# Mutating an antibody Fv against the HisH subunit of imidazole glycerol phosphate synthase

This site on HisH, the glutaminase subunit of imidazole glycerol phosphate synthase from Chlorobiaceae, poses a mixed chemical problem. Its strands expose aromatic and aliphatic side chains, while neighboring helices and loops present lysines and other polar groups. A binder must cover the oily surface without stranding the charges beside it. All structures and outcomes here are computed, so every statement about binding is a prediction rather than a measurement.

Target sequence: MVFIADYGAGNLHSVQKAFEYLGVKTVVSADASRLSEYSKVLVPGVGAFGHAIGSFNRSGFSDAIREHIDKGRHVLGICLGMQLFLTESEEMGAHRGLDVVAGKVRLFRDTDEKVPQIGWNSVDYCRDSELFRGIPDKSFFYFVHSYYCDPVHSADVVATTFFGGKNFCSAIEKNGIFAVQFHPEKSSEAGLQVLKNFAKC

Starting Fv: VH: EVQLQESGPGLVKPSQSLSLTCTVTGYSLTSIYAWNWLRQLPGNKLEWMGYIMFNGGTVYNPSLKRRISITRDTSKNQFFLQLNSVTTEDTATYYCARDPNGGGSGMDYWGQGTSVTVSS VL: DIQMTQTTSSLSASLGDRVTISCRASQDISGFLNWYQQKPDGTVKLLIYYAAYLESGVPSRFSGSGSGTDYSLTISNLDQDDIATYFCQQWDDYPWTFGGGTKLEIK

Computed backbone of the complex, before any changes:
Amino acid sequence: MVFIADYGAGNLHSVQKAFEYLGVKTVVSADASRLSEYSKVLVPGVGAFGHAIGSFNRSGFSDAIREHIDKGRHVLGICLGMQLFLTESEEMGAHRGLDVVAGKVRLFRDTDEKVPQIGWNSVDYCRDSELFRGIPDKSFFYFVHSYYCDPVHSADVVATTFFGGKNFCSAIEKNGIFAVQFHPEKSSEAGLQVLKNFAKC
Amino acid sequence: EVQLQESGPGLVKPSQSLSLTCTVTGYSLTSIYAWNWLRQLPGNKLEWMGYIMFNGGTVYNPSLKRRISITRDTSKNQFFLQLNSVTTEDTATYYCARDPNGGGSGMDYWGQGTSVTVSS
Amino acid sequence: DIQMTQTTSSLSASLGDRVTISCRASQDISGFLNWYQQKPDGTVKLLIYYAAYLESGVPSRFSGSGSGTDYSLTISNLDQDDIATYFCQQWDDYPWTFGGGTKLEIK
């Protein structure tokens, strides 16, 4: 059973439908106090980092997520949710994140490519991963984002993707902390397998 | 410049199969992510029917899944619609369109459309 | 299926006017919405993608806005070339679905 954090940033319905298709039960709740009853938590979201982190802090999810991780439990951040895990974002000035993964969230700059990145792109695995178990290397996943995560520690990065003239971090795996920049709920069979792998780990 | 052109018979009898061709010029079917079929039913009702991806994979509208097939011939840079067991409710203008990013995120070039009537 | 509703089926305006066309989704679609223009001869063009991004080659007098379930297309400084039917389309979930269209006429 997966707890899906509702902190007002949207994209809850699509993620919940993907888990229901997989036969995985979910609870969608804005009540951060309930998070302690679950071993698996998902942080979804789309939109601006600065607004999202404010809502996340006011709802109590920031403290609840840190406690969840401290107890050795599992969390998955999707898209904006991945970005919230980092130390800070440059979006509209410096905004502090949860700092459960050391690093910064940066805008794609100095590229001829259209930003945001919208569409299917391949994901190159850097090392063994629970999330990508049974999924071929260089599989395609669906991306919609203008900002990317730049972790300080290469050991936290499990996958990269090429866009805007750089290989950016498309997935993180660190001591029960999982995060993906792509939308697994929009990524067909490979994306569904990522969600299934998270639910079973 | 990218151009898409639909072609095929304009009249089909009920219970038969509808077959249409989209001929693409200006880009390769294998270099752009998704190639779509759509139709406009009476009353301006636009309906997405399905697509074929650059690698040959297909996705169909669930409402049509048992009757629809989308295929391609990359050597001719063409992709095809087959809709089986048609009824008068399949009377529409049919369009092909490209989605360069995939996932329904924006069909930037459309064909001119071809009118198909299903009638005895 | 996600239903897309354009309650105004027809709209008349004068050259130079500013018009707004509305689109409502049956559920939150998180900005996964496009706008298309269909000319009277049937030709279709993408105007706006991802709620607010202007497609290349589209005049800047077109703009998109909205979030959640409610979205709008605004056409400023209405031109003769803008006579068309305008459709919204969601891409949040399968199947991709369209609004019923809003026909714009110049009076």
């Amino acid at each position: 059973m997966v707890f899906i954090a509702d902190y007002g940033a949207g994209n809850l319905h699509s993620v919940q439908k993907a888990f229901e298709y997989l036969g995985v039960k979910t609870v969608v709740s804005a009540d951060a106090s309930r998070l302690s009853e679950y071993s698996k938590v998902l942080v979804p979201g789309v939109g601006a980092f600065g607004h999202a982190i404010g809502s996340f802090n006011r709802s109590g999810f920031s403290d609840a997520i840190r406690e969840h991780i401290d107890k050795g439990r599992h969390v998955l951040g999707i898209c904006l949710g991945m970005q919230l895990f980092l130390t800070e974002s440059e979006e509209m000035g410096a905004h502090r994140g949860l700092d459960v993964v050391a690093g910064k969230v940066r805008l794609f700059r100095d590229t001829d490519e259209k930003v945001p990145q919208i569409g299917w792109n391949s994901v190159d695995y850097c090392r063994d991963s629970e999330l990508f178990r049974g999924i071929p290397d260089k599989s395609f996943f669906y991306f919609v984002h203008s900002y990317y995560c730049d972790p300080v520690h290469s050991a936290d990065v499990v996958a990269t993707t090429f866009f805007g003239g750089k290989n950016f971090c498309s997935a993180i795996e660190k001591n029960g902390i999982f995060a993906v920049q792509f939308h697994p709920e929009k990524s067909s069979e490979a994306g569904l397998q990522v969600l299934k792998n998270f639910a079973k780990c | 410049e990218v151009q898409l052109q639909e072609s095929g018979p304009g009249l089909v009898k009920p219970s038969q199969s509808l077959s249409l061709t989209c001929t693409v010029t200006g880009y390769s079917l294998t270099s752009i992510y998704a190639w779509n079929w759509l139709r406009q039913l009476p009353g301006n009702k636009l309906e997405w029917m399905g697509y074929i991806m650059f690698n040959g994979g297909t996705v169909y509208n669930p409402s049509l899944k048992r009757r629809i097939s989308i295929t391609r011939d990359t050597s001719k840079n063409q992709f095809f619609l087959q809709l089986n067991s048609v009824t008068t409710e399949d009377t529409a203008t049919y369009y092909c369109a490209r989605d360069p990013n995939g996932g329904g995120s924006g069909m930037d070039y459309w064909g001119q459309g071809t009118s198909v009537t299903v009638s005895s | 299926d996600i239903q897309m509703t354009q309650t105004t089926s027809s709209l008349s305006a004068s050259l130079g006017d500013r018009v707004t066309i509305s689109c409502r989704a049956s559920q939150d679609i998180s900005g996964f919405l496009n706008w298309y223009q269909q000319k009277p001869d049937g030709t279709v063009k993408l105007l706006i993608y991802y709620a607010a991004y202007l497609e290349s080659g589209v005049p800047s007098r077109f703009s998109g806005s909205g979030s959640g379930t409610d979205y709008s297309l605004t056409i400023s400084n209405l031109d003769q070339d803008d006579i068309a039917t305008y459709f919204c389309q969601q891409w949040d979930d399968y199947p991709w679905t369209f609004g019923g269209g809003t026909k714009l006429e110049i009076k």

Antibody residues are marked HC (heavy chain) or LC (light chain), and unmarked residues belong to the target. Numbering is sequential along each chain.

In the starting model, HC CDR-H1 and CDR-H2 cover Trp120 and Phe140, while CDR-H3 reaches Ile118 and Tyr142. LC aromatics lie over Pro116, Ile118, Tyr142 and Val144, and LC acids pair with Lys17 and Lys114. Each round mutates the best design so far and is compared with it.

## Round 1: LC Tyr49Glu/Tyr53Phe

LC Tyr49Glu/Tyr53Phe is expected to hurt considerably. At framework position 49, LC glutamate keeps the tyrosine's contact with Ile118 and adds a salt bridge to Lys114. In CDR-L2, LC Phe53 rests on Pro116 as its predecessor does. The new ion pair may not repay the cost of placing a charge beside isoleucine, though either mutation could be responsible.

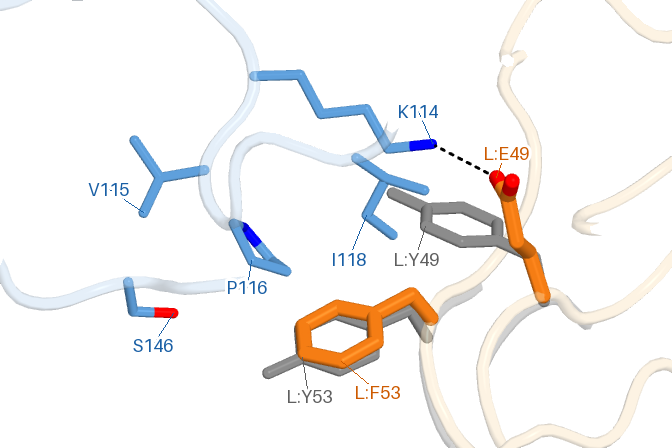
LC Tyr49Glu/Tyr53Phe near Lys114, Pro116 and Ile118, with old side chains gray, new ones orange and target residues blue. The close-ups each come from a single predicted structure, whose polar contacts are dashed; only those that persist from model to model count as bonds in the text.

## Round 2: HC Gly102Ile

With HC Gly102Ile, the modelled interaction gets much weaker. This CDR-H3 glycine hydrogen-bonds to Tyr142 through its backbone, whereas the isoleucine variant cannot be placed reliably on the target. The loop probably needs glycine's small size or its freedom to adopt unusual backbone angles.

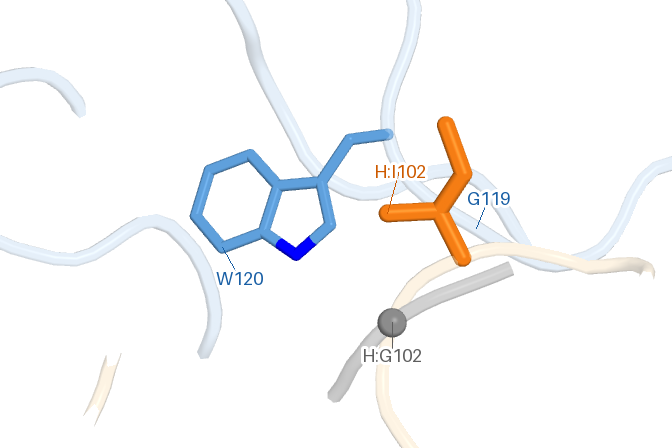
HC Gly102Ile beside Gly119 and Trp120.

## Round 3: HC Gly102Asn, LC Ser30Glu

The calculation strongly disfavors HC Gly102Asn/LC Ser30Glu. Both original residues form hydrogen bonds, the HC glycine to Tyr142 and the CDR-L1 serine to the backbone of Asn11. The variant's binding geometry is uncertain, so their fate is unknown. Replacing the glycine may be enough to explain the loss.

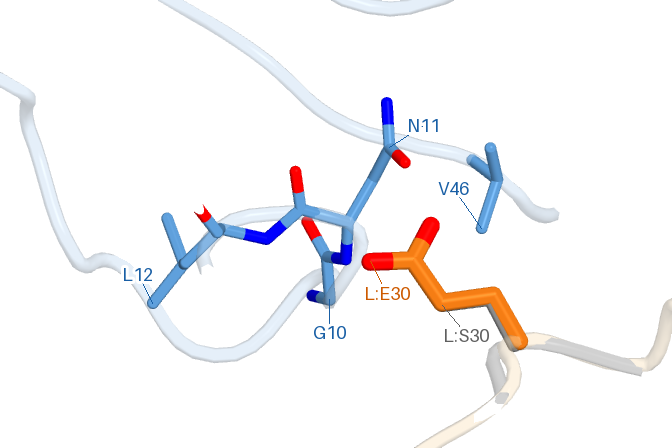
LC Ser30Glu, overlaid on the earlier design's pose, near Gly10, Asn11 and Val46.

## Round 4: LC Asp92Gln

LC Asp92Gln is expected to hurt. The CDR-L3 aspartate hydrogen-bonds to Ser14 and, through a backbone bond, to Lys186. Glutamine makes backbone hydrogen bonds with both and touches Asn11, while LC Gln27 loses its bond to His13. A short, negative side chain may suit this lysine-flanked patch better than a longer, neutral one.

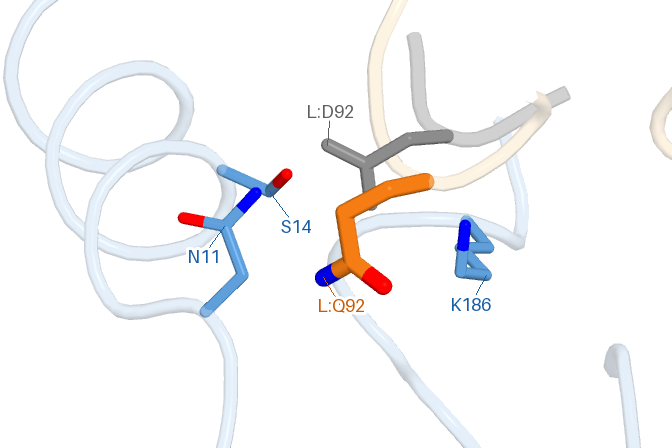
LC Asp92Gln among Asn11, Ser14 and Lys186.

## Round 5: HC Gly103Ser, LC Tyr49Arg

HC Gly103Ser/LC Tyr49Arg makes the modelled interaction far weaker. The CDR-H3 serine lies against Tyr142, which glycine only grazes, but the LC arginine gives up most of tyrosine's contact with Ile118. Elsewhere, HC Ile32 gains Trp120 and Phe140, HC Met53 replaces HC Tyr33 against Trp120, and the bond from LC Gln27 to His13 disappears. Uncovering Ile118 and reshaping CDR-H3 are both plausible costs.

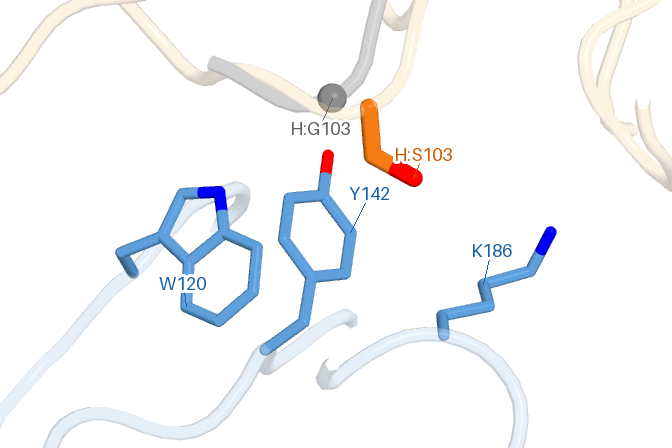
HC Gly103Ser near Trp120, Tyr142 and Lys186.

## Round 6: HC Tyr33His/Gly102Leu

HC Tyr33His/Gly102Leu is heavily disfavored by the calculation, and no dependable complex emerges. The original CDR-H1 tyrosine lies against Trp120 and Phe140, and histidine offers them a smaller, more polar ring. Its effect cannot be separated from that of leucine replacing the glycine that bonds to Tyr142.

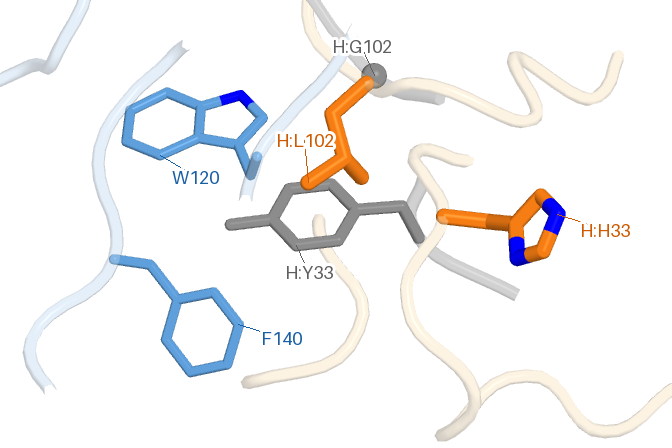
HC Tyr33His/Gly102Leu beside Trp120 and Phe140.

## Round 7: HC Tyr33Phe/Gly102Asp

For HC Tyr33Phe/Gly102Asp, the modelled interaction weakens sharply, and the Fv's position is again unresolved. Phenylalanine preserves the ring that meets Trp120 and Phe140, so suspicion falls mainly on the loss of glycine, although the missing hydroxyl is not tested alone.

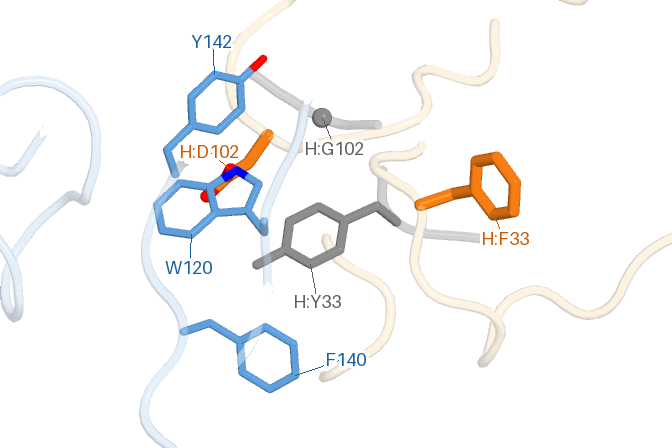
HC Tyr33Phe/Gly102Asp, overlaid on the earlier design's pose, near Trp120, Phe140 and Tyr142.

## Round 8: HC Gly103Ser, LC Ser30Gly

HC Gly103Ser/LC Ser30Gly is expected to hurt badly. The pair removes the LC hydroxyl that bonds to the Asn11 backbone and adds a side chain where CDR-H3 skims Trp120 and Tyr142. The model is too uncertain to show new contacts. HC Ser103 also appears in round 5, which suggests, without proving, that it contributes.

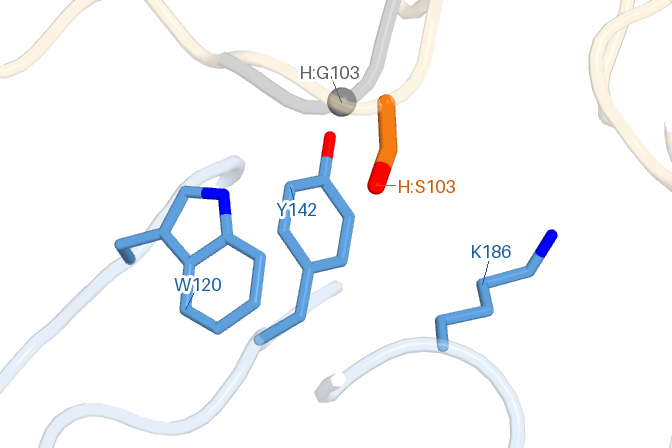
HC Gly103Ser with Trp120, Tyr142 and Lys186.

## Round 9: HC Asn101Lys, LC Tyr50Ala

The calculation disfavors HC Asn101Lys/LC Tyr50Ala. The CDR-H3 lysine retains asparagine's contact with Ile118. In CDR-L2, however, tyrosine spans Pro116, Ile118 and Val144, while alanine merely brushes Ile118. LC Ser30 gains contact with Val46, and LC Gln27 loses its bond to His13. Lost hydrophobic coverage is the likeliest cause, though the lysine may share the blame.

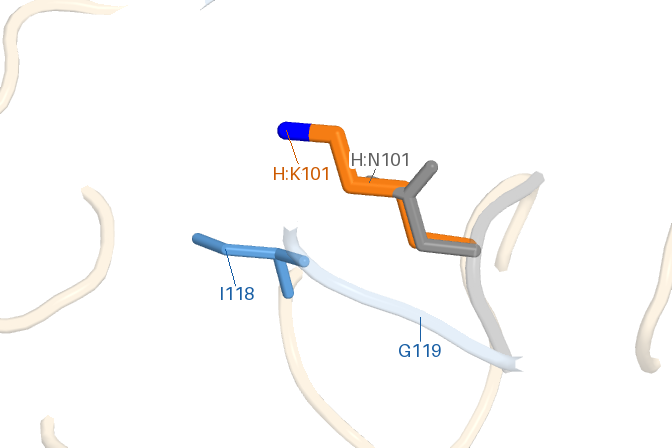
HC Asn101Lys beside Ile118 and Gly119.

## Round 10: LC Gln27Leu

LC Gln27Leu is expected to help. The CDR-L1 glutamine both touches His13 and hydrogen-bonds to it. Leucine keeps only the nonpolar contact, while LC Asp93 now meets His13 and supplies a hydrogen bond. The histidine seems well served by this division of labor. The glutamine's bond is evidently dispensable, so its loss is a doubtful explanation for earlier setbacks. This variant becomes the best design so far.

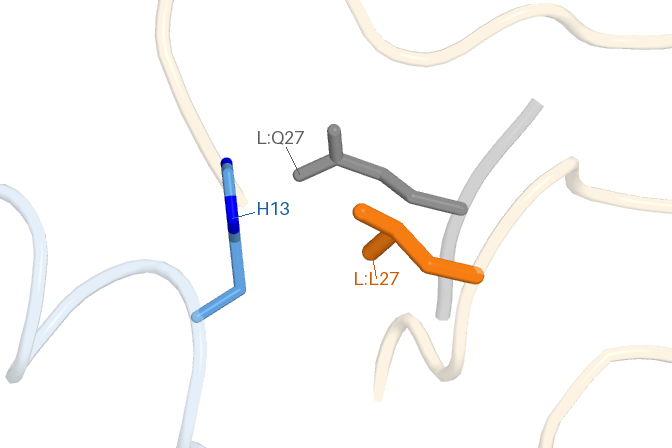
LC Gln27Leu next to His13.

## Round 11: HC Phe54Trp, LC Tyr53Ile

With HC Phe54Trp/LC Tyr53Ile, the modelled interaction gets stronger. The CDR-H2 phenylalanine has no consistent target contact in the round 10 design, whereas the larger tryptophan reaches Trp120 and Phe140. The LC isoleucine maintains tyrosine's contact with Pro116. Added aromatic coverage is a plausible source of the gain, but neither mutation is isolated. Both are carried forward.

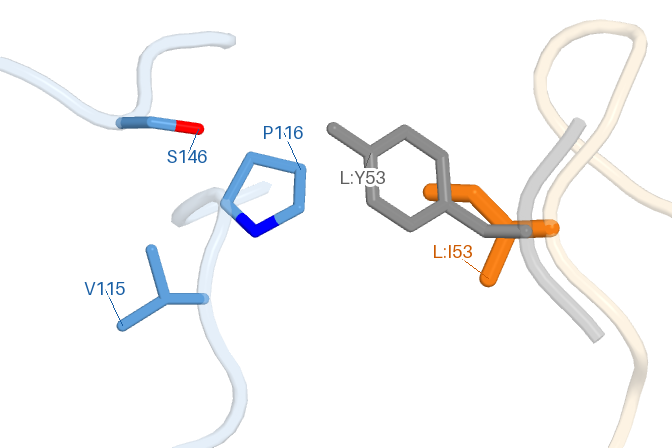
LC Tyr53Ile near Val115, Pro116 and Ser146.

## Round 12: LC Tyr49Phe/Asp92Ser

LC Tyr49Phe/Asp92Ser is strongly disfavored by the calculation. LC Phe49 still meets Ile118, and LC Ser92 keeps the backbone bond to Lys186, so the contacts do not explain the result. The lost negative charge may matter, consistent with round 4, as may the tyrosine hydroxyl.

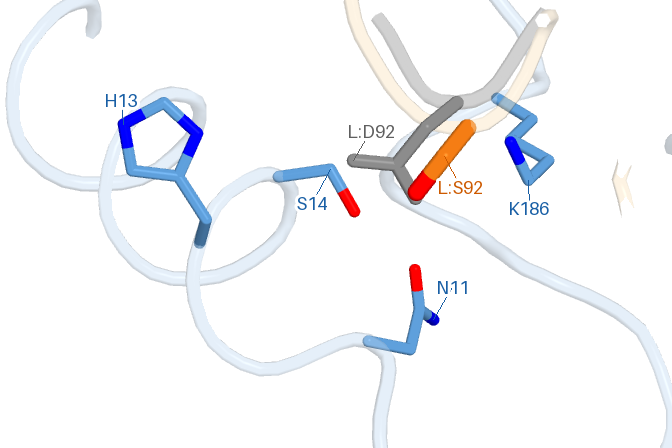
LC Asp92Ser near Asn11, His13, Ser14 and Lys186.

## Round 13: HC Gly102Pro, LC Phe32Gln

HC Gly102Pro/LC Phe32Gln is expected to hurt greatly, and the variant has no well-defined placement. Proline constrains the backbone that bonds to Tyr142 and lacks an amide hydrogen. Glutamine replaces a CDR-L1 ring lying against Val46, Val144 and Lys186. Either change could disrupt the fit.

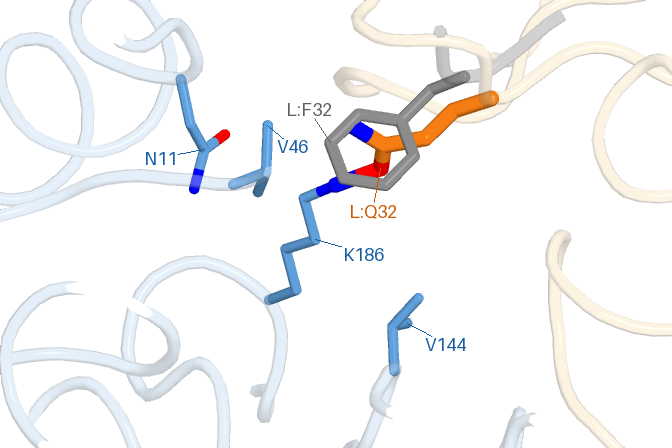
LC Phe32Gln among Asn11, Val46, Val144 and Lys186.

## Round 14: HC Ser105Ala, LC Tyr94Glu

The calculation favors HC Ser105Ala/LC Tyr94Glu. The CDR-H3 alanine gives up serine's hydrogen bond to Tyr142 and only lightly contacts that residue and Ile118. In CDR-L3, glutamate keeps tyrosine's backbone bond to Lys17. No added contact explains the gain. Extra negative charge near Lys17 may help, but the two effects cannot be separated. Both mutations are kept.

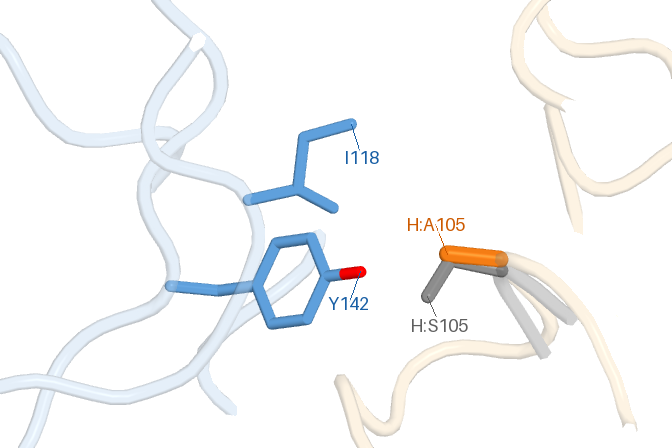
HC Ser105Ala beside Ile118 and Tyr142.

## The resulting design

The round 14 variant is the best overall, combining HC Phe54Trp/Ser105Ala with LC Gln27Leu/Tyr53Ile/Tyr94Glu. Its interface is modelled with confidence, and its predicted binding is far stronger than that of the starting Fv.

Final Fv: VH: EVQLQESGPGLVKPSQSLSLTCTVTGYSLTSIYAWNWLRQLPGNKLEWMGYIMWNGGTVYNPSLKRRISITRDTSKNQFFLQLNSVTTEDTATYYCARDPNGGGAGMDYWGQGTSVTVSS VL: DIQMTQTTSSLSASLGDRVTISCRASLDISGFLNWYQQKPDGTVKLLIYYAAILESGVPSRFSGSGSGTDYSLTISNLDQDDIATYFCQQWDDEPWTFGGGTKLEIK

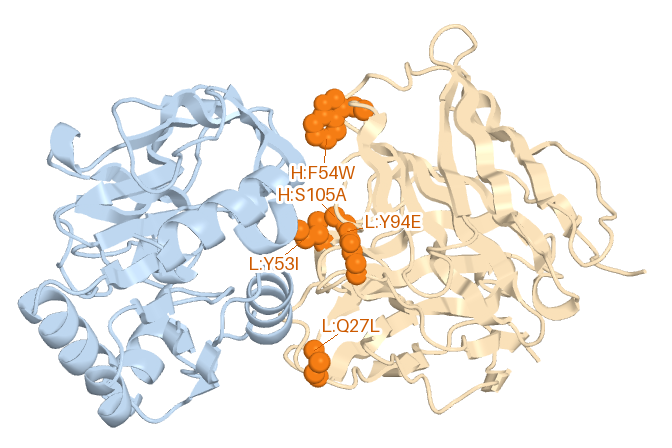
The whole final complex, with the target pale blue, the binder pale orange and side chains that differ from the start as orange spheres.

## What the target wants from a binder

The predictions favor broad hydrophobic coverage of the strands and nearby loops. HC Trp54, flanked by HC Ile32 and HC Met53, covers Trp120 and Phe140. LC Tyr49, LC Tyr50 and LC Ile53 cover the surface formed by Pro116, Ile118 and Val144, with HC Asn101 also against Ile118. LC Phe32 and LC Trp91 extend the aromatic layer to Val46, Tyr142 and Lys186.

At the polar edge, the models favor leucine at LC 27 against His13, serine at LC 30 for the Asn11 backbone, and an acidic CDR-L3. There, LC Asp93 engages His13 and Lys17, while LC Asp92 and LC Glu94 make backbone bonds with Lys186 and Lys17, respectively.

The clearest thing to avoid is replacing HC Gly102, which bonds to Tyr142, since every variant lacking it is strongly disfavored. Neutralizing LC Asp92 is also predicted to be costly. On weaker evidence from paired mutations, the predictions argue against enlarging HC Gly103, replacing LC Tyr49 or LC Ser30, and removing the rings at LC 32 and LC 50.